Researcher: The target is a LURP-one-related family protein from Chryseobacterium, possibly a single domain of it.

Target sequence: MKLLTVKRTKNSLQLIDENKFLIGERLSGFFAGANERLKINDTIYKIRHSGFLYRNTEFFDSNGKLVVMIDFEKDRLFYYGQPYTEIYILKSNGWSNGSQSLYNFYNDEFVMRFDCRRSFFKSRYEIQIKEDFTNSIIILAFLQSNIKDLED

Starting minibinder: MKNYEYLDKKSGEPAVHVNIREKGDRYDLYIVIDKGNESYEKYKKIIKKIKKKFKLREKKEKRIRRFYKENLSEEELEKILKELEKILKEN

Modelled complex:
Amino acid sequence: MKLLTVKRTKNSLQLIDENKFLIGERLSGFFAGANERLKINDTIYKIRHSGFLYRNTEFFDSNGKLVVMIDFEKDRLFYYGQPYTEIYILKSNGWSNGSQSLYNFYNDEFVMRFDCRRSFFKSRYEIQIKEDFTNSIIILAFLQSNIKDLED
Amino acid sequence: MKNYEYLDKKSGEPAVHVNIREKGDRYDLYIVIDKGNESYEKYKKIIKKIKKKFKLREKKEKRIRRFYKENLSEEELEKILKELEKILKEN
């Protein structure tokens, strides 16, 4: 297991590994319809909400290809990779802290856990993740969905 | 690792999800069905026949049912998949 933490900047939330390397960031939205985006290296991912009551969150690469979809009705995350689509299950960690975990759809193997630790004046976000799980767009999509839920 | 799905003919939605994990010369098989599928009872019956015939283990969860058997030989895996495909084609 390794610990990922979030560093706040003026215009983003940066996801940092234990060696202080940037995994990626959530960019703040802008006035006039600009929405939050994800940035991993030089790639910008756009975020769209869809489905019944806008319960689905979709993540698109710079070419407009859907790469991740989170279906909150089914509690599933779909990663549209090659050669296969990968499916993950979102599970609540109980009522404490509002934390959430991601598991492999097929074998129930644990992947990562989001925690929000609150102090009087700010929230601290952390992800505990399996050492060998390195798919950054899945990690950031999972982070974004949990942070967005807390901000709303 | 191999993932694939059998689609429900009426709805066009994935009905039976299959995952095969390779561990040297052995295989782990996972079969997942969605409780929310319109034809769930049909697929439940089909996969329960496979479970009984090949002695798969089962884990039920809120939205899905998992059927699995680990540490299969290639021959054992092929027998299960062949029977699964046969029954799915007949229905």

Modeller: Every structure and binding outcome here comes from prediction, and none is measured.

Researcher: The first mutant carries N3F and N19W, on the binder's first and second strands. How does it fare?

Modeller: Predicted affinity falls sharply. Binder Asn3 lies against target Tyr84 and Tyr106 and hydrogen-bonds to the Thr85 backbone, while phenylalanine keeps only Tyr84. Binder Trp19 retains target Tyr106 and reaches Asn107. Losing the hydrogen bond may matter, but the two mutations cannot be separated.

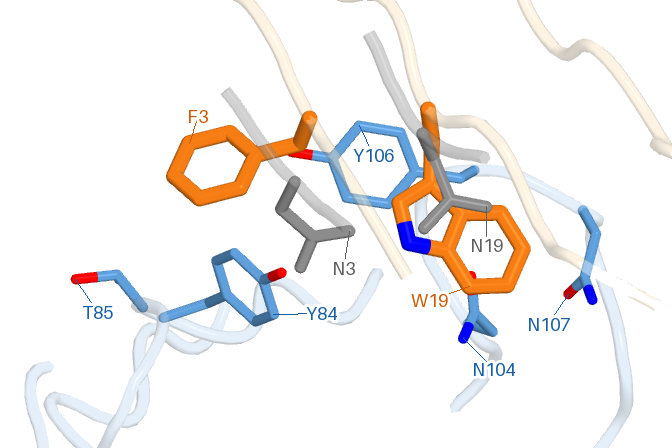
N3F and N19W near target Tyr84, Thr85, Tyr106 and Asn107, with old side chains gray, new ones orange and target residues blue. In every panel, a dashed line is a polar contact in that particular model; the text follows the consensus of the predictions, so the two can differ.

Researcher: What about K42S in the first helix, with R63K in a loop?

Modeller: Computed binding goes up, and this mutant becomes the parent. Binder position 42 has no lasting target contact either way. Like the arginine, binder Lys63 hydrogen-bonds to the target's Glu73 backbone, rests against Lys74 and forms a salt bridge with Asp75. Those unchanged contacts don't explain the gain.

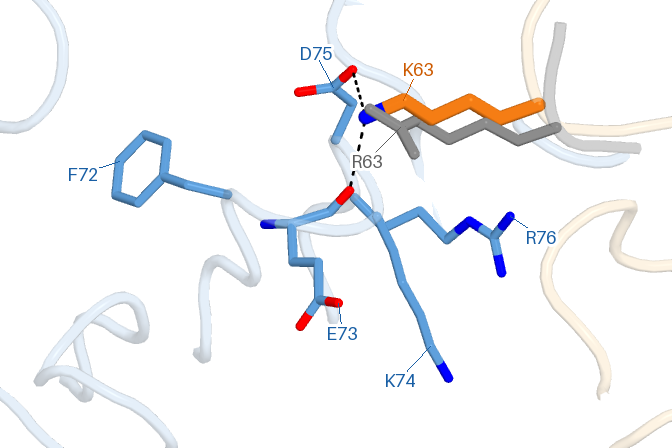
R63K beside target Glu73, Lys74, Asp75 and Arg76.

Researcher: And N19Q together with the loop mutation N37T?

Modeller: Predicted affinity rises, so both are carried forward. Binder Gln19, a longer amide, still lies against target Tyr106, while position 37 stays off the interface. Binder His17 now meets Tyr106 too, and binder Lys63 gains a backbone hydrogen bond to target Arg76, although binder Lys59 nears the like-charged target Lys91. A better overall fit is plausible, with neither mutation isolated.

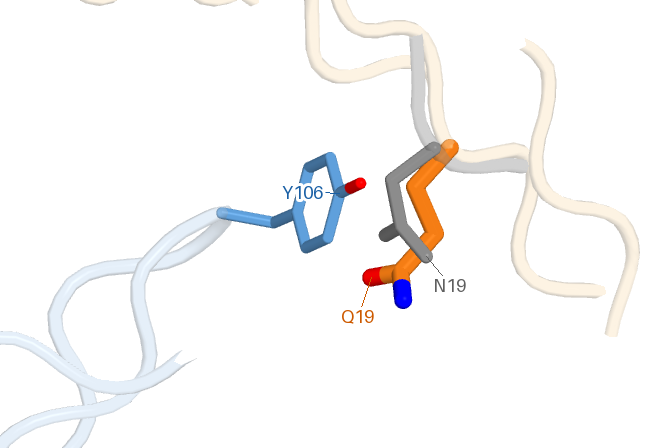
N19Q beside target Tyr106.

Researcher: What does S11T do, in a binder loop?

Modeller: Computed binding goes up, making this the new parent. Neither serine nor threonine holds a contact with the target, so the interface offers no explanation.

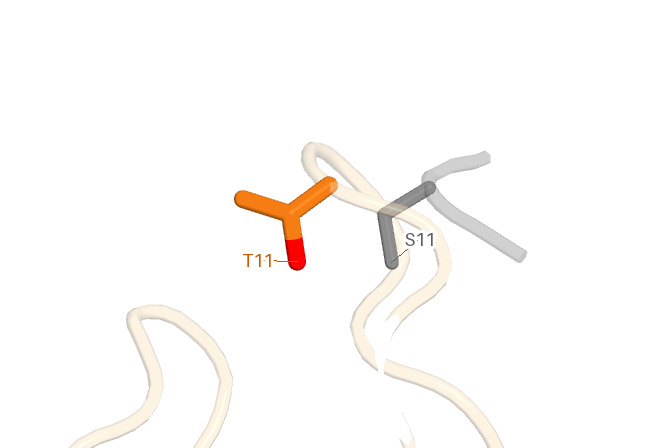
S11T, with no target residue near enough to draw.

Researcher: Suppose K63R restores the original arginine.

Modeller: Predicted affinity falls. Binder Arg63 keeps the bonds to target Glu73 and Asp75 and leans against Lys74 and Asp75, but the backbone hydrogen bond to Arg76 disappears. Both side chains are positive, so the slimmer lysine may simply fit this spot better.

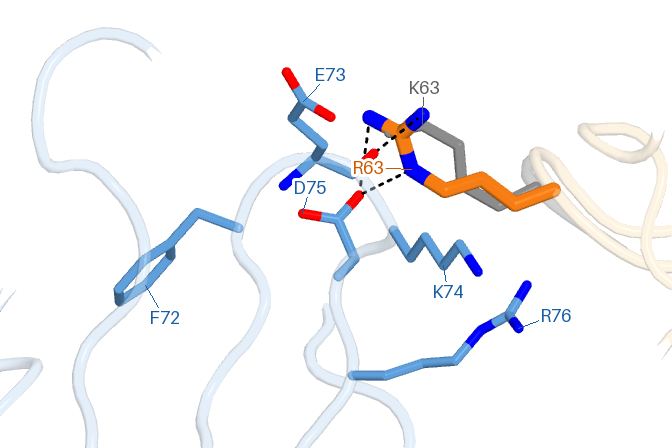
K63R beside target Glu73, Lys74, Asp75 and Arg76.

Researcher: How about V18I and R21D, both on the second strand?

Modeller: Computed binding goes down steeply. Binder position 18 only grazes target Tyr106 with either residue. Binder Arg21 hydrogen-bonds to target Asn104 and lies along Asn107, and the short, negative aspartate engages neither. That is the likelier cause, though this pair cannot establish it.

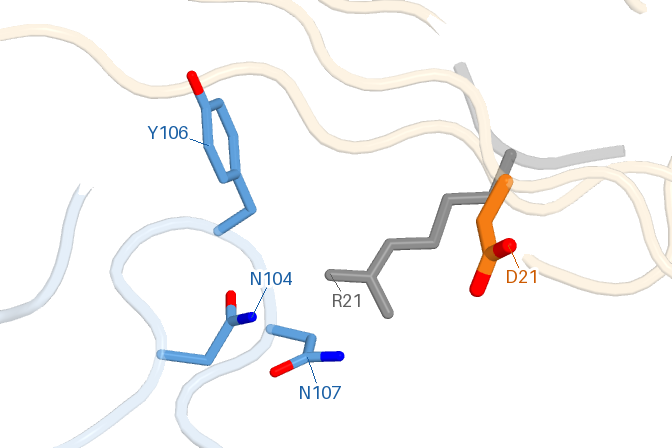
R21D near target Asn104, Tyr106 and Asn107.

Researcher: What happens with Q19V plus R66Y, the latter on the fifth strand?

Modeller: There is a large fall in predicted affinity, and the binder has no reliable placement. In the parent, binder Arg66 hydrogen-bonds to the backbone of target Phe105 and Tyr106, lies against Tyr106 and Asp108, and pairs with Asp108's charge. Tyrosine cannot supply that combination, though valine replacing binder Gln19 beside Tyr106 may contribute.

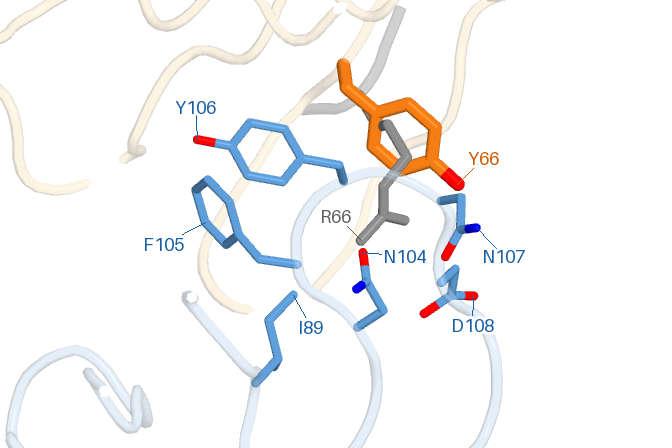
R66Y laid onto the parent's pose, near target Phe105, Tyr106 and Asp108.

Researcher: And K63E with its fifth-strand neighbour I64M?

Modeller: Computed binding goes far down. Binder Glu63 pairs with target Arg76, but the lysine's links to Glu73, Asp75 and the Arg76 backbone are gone. Binder Met64 touches target Ile89 and Phe105, as isoleucine does. Other contacts shift, including the loss of binder Arg21's hydrogen bond to target Asn104. Either mutation could be responsible.

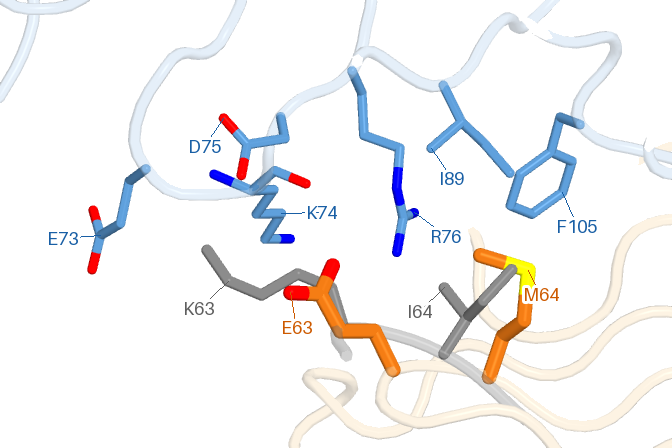
K63E and I64M near target Glu73, Asp75, Arg76, Ile89 and Phe105.

Researcher: What does N3W give on its own?

Modeller: Predicted affinity falls. In the current parent, binder Asn3 just rests against target Tyr84, and tryptophan does the same. The contacts don't account for the loss, but the larger ring finds no new partner.

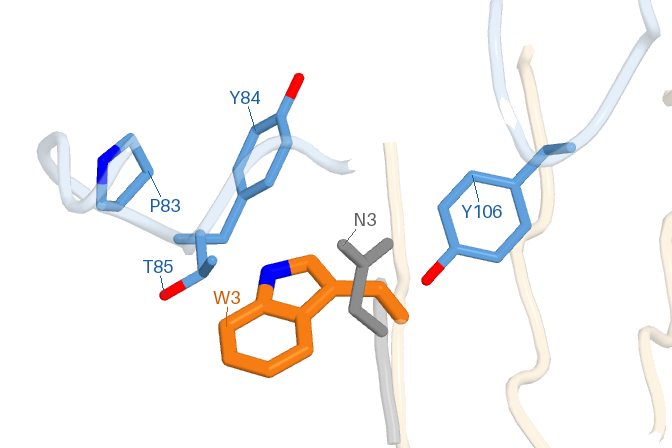
N3W near target Tyr84, Thr85 and Tyr106.

Researcher: And I64M alone?

Modeller: It takes computed binding down sharply. Binder Met64 still meets target Ile89 and Phe105, and binder Lys63 gains contact with target Lys74, but binder Arg66 loses its salt bridge to target Asp108. Branched isoleucine may seat the strand better than flexible methionine. This mutation could therefore explain much of the K63E and I64M result.

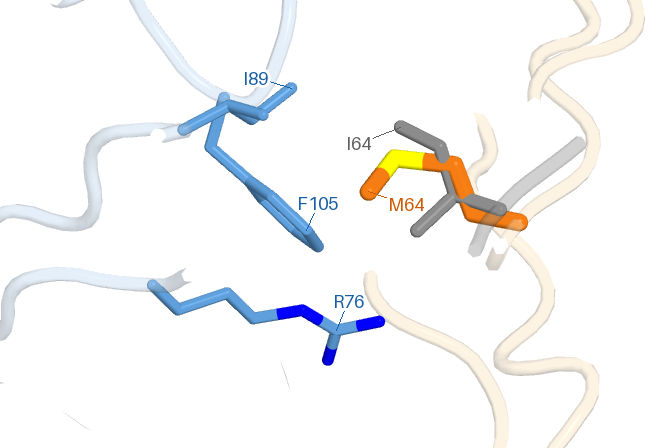
I64M near target Arg76, Ile89 and Phe105.

Researcher: How does R66Q fare?

Modeller: Predicted affinity falls a long way, leaving no dependable binding position. Glutamine can donate hydrogen bonds, but it is shorter and neutral. Arginine's reach and charge are probably needed to engage the target's Phe105 and Tyr106 backbone together with Asp108.

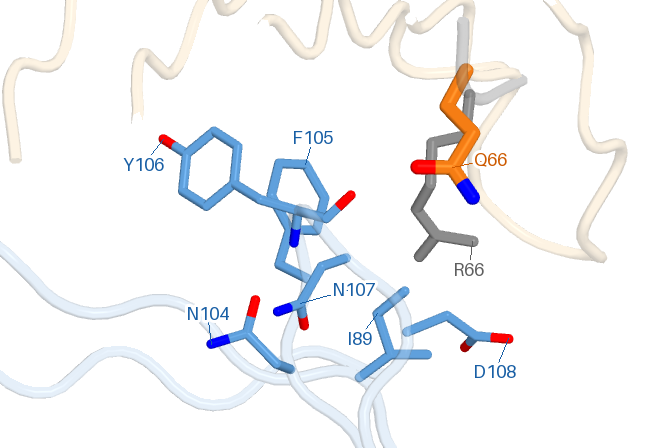
R66Q laid onto the parent's pose, near target Phe105, Tyr106 and Asp108.

Researcher: What about V18L with the loop mutation E61R?

Modeller: Computed binding goes down. Binder Leu18, like valine, only brushes target Tyr106. Binder Glu61 pairs with target Lys91 but sits near the negative Asp108; arginine instead pairs with Asp108 and touches Ile89. Binder Lys59 also comes against Asp108 and away from Lys91. The charges look better matched, so the contacts leave this loss unexplained.

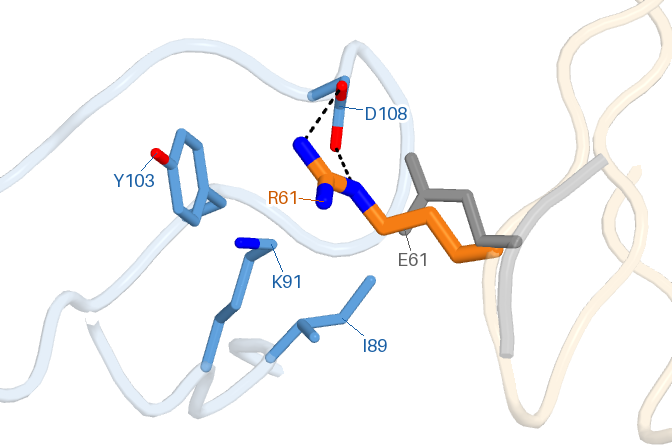
E61R near target Ile89, Lys91 and Asp108.

Researcher: Suppose R21N is combined with R66Q.

Modeller: The fall in predicted affinity is severe, and the complex cannot be modelled with confidence. Neutral amides replace the binder arginines that hold target Asn104 and Asp108. Since R66Q alone does comparable damage, this says little about Asn21.

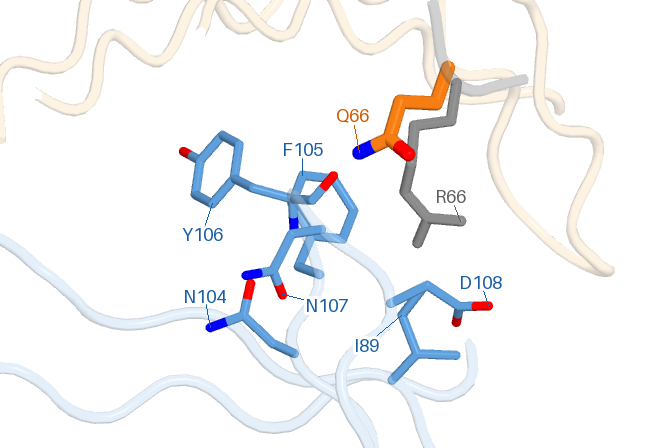
R66Q laid onto the parent's pose, near target Asn104, Tyr106 and Asp108.

Researcher: And Q19E with R21Q?

Modeller: Computed binding goes down heavily, again with the binder's placement uncertain. Binder Glu19 would bring a negative charge beside target Tyr106, and Gln21 may be too short for target Asn104. Their shares of the loss are unknown.

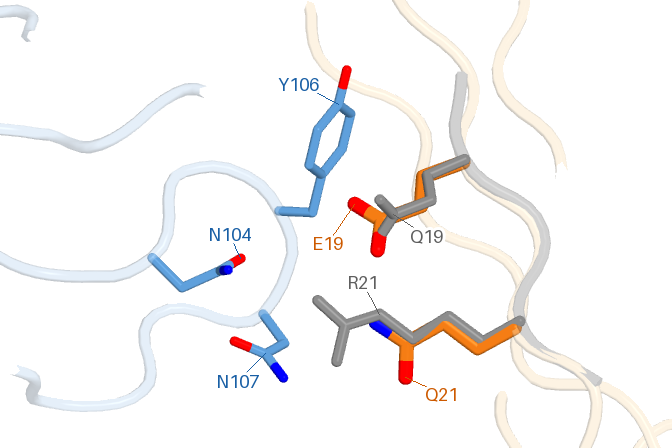
R21Q and Q19E laid onto the parent's pose, near target Asn104, Tyr106 and Asn107.

Researcher: What comes of R21K?

Modeller: Predicted affinity falls steeply. Binder Lys21 keeps the positive charge, yet maintains no contact with target Asn104 or Asn107. This suggests the site needs arginine's flat guanidinium group, which can both hydrogen-bond and lie against a neighbour.

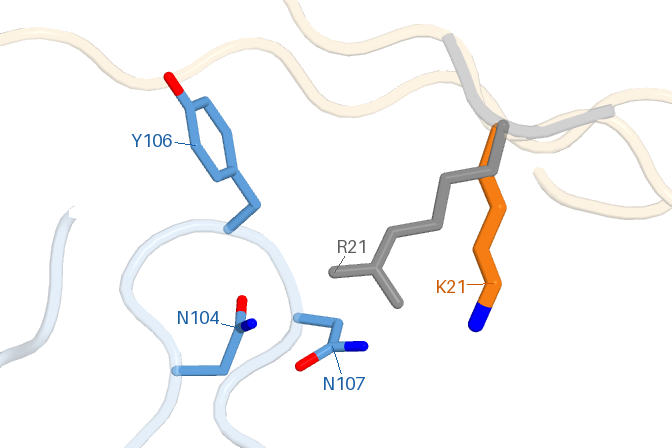
R21K near target Asn104, Tyr106 and Asn107.

Researcher: How does E61R do alongside R66N?

Modeller: Computed binding goes far down, and no trustworthy arrangement emerges. Binder Arg61 cannot keep glutamate's pairing with target Lys91, and Asn66 lacks the length and charge for target Asp108. Although Arg61 reaches Asp108 in the earlier mutant, it apparently cannot stand in for Arg66.

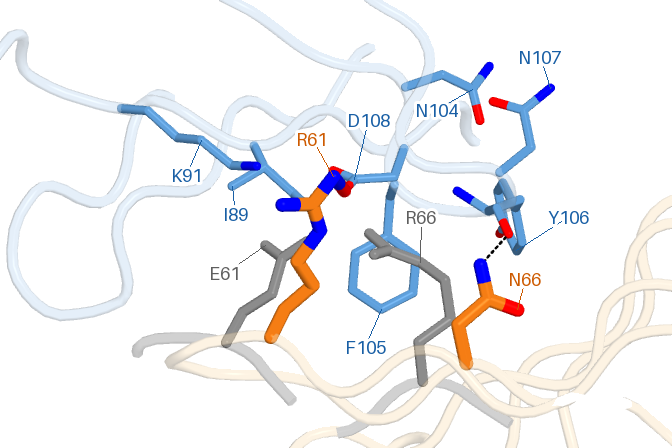
R66N and E61R near target Lys91, Phe105, Tyr106 and Asp108.

Researcher: And R21Q with I64E?

Modeller: Predicted affinity falls greatly. Binder Gln21 loses target Asn104 and only skims Asn107. Binder Glu64 trades the hydrophobic contact with target Ile89 and Phe105 for a salt bridge to Arg76, and binder Glu61 loses its pairing with target Lys91. Both mutations plausibly contribute.

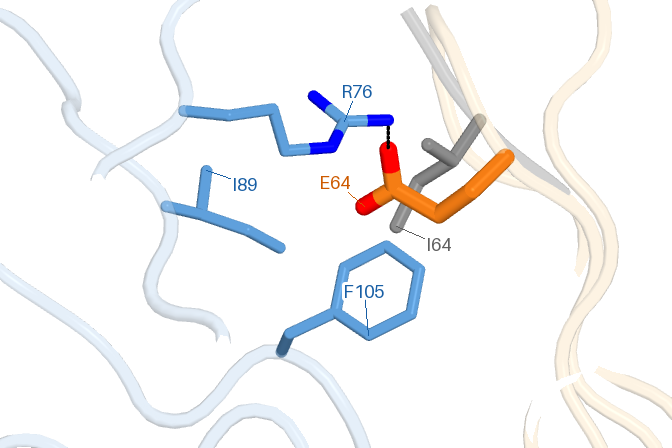
I64E near target Arg76, Ile89 and Phe105.

Researcher: Which design comes out best overall?

Modeller: The parent carrying S11T, N19Q, N37T, K42S and R63K. Its predicted affinity rises far above the start, and its interface is modelled with confidence.

Final sequence: MKNYEYLDKKTGEPAVHVQIREKGDRYDLYIVIDKGTESYESYKKIIKKIKKKFKLREKKEKKIRRFYKENLSEEELEKILKELEKILKEN

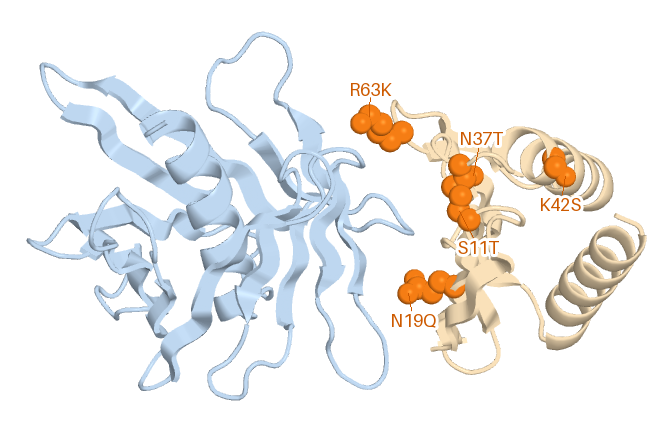
The final complex, with the target pale blue, the binder pale orange and side chains that differ from the start as orange spheres.

Researcher: So what does this target want from a binder?

Modeller: The predictions favor a binder sheet covering target Phe105 and Tyr106, here through His17, Gln19, Tyr30 and Val32. They favor arginine at binder position 66 for the target's backbone there and for Asp108, and arginine at 21 for Asn104 and Asn107. Binder position 64 does best with branched, hydrophobic isoleucine against target Ile89 and Phe105.

Around that core, lysine is preferred to arginine at binder position 63, facing target Glu73, Asp75 and Arg76, and asparagine to tryptophan at 3, beside target Tyr84. Binder Asp34 pairs with target Lys74 and Arg76, and binder Glu61 with target Lys91, though neither is tested alone.

The predictions argue against replacing Arg21 or Arg66, even with similar residues, against large aromatics at position 3, and against giving up established contacts for a new salt bridge.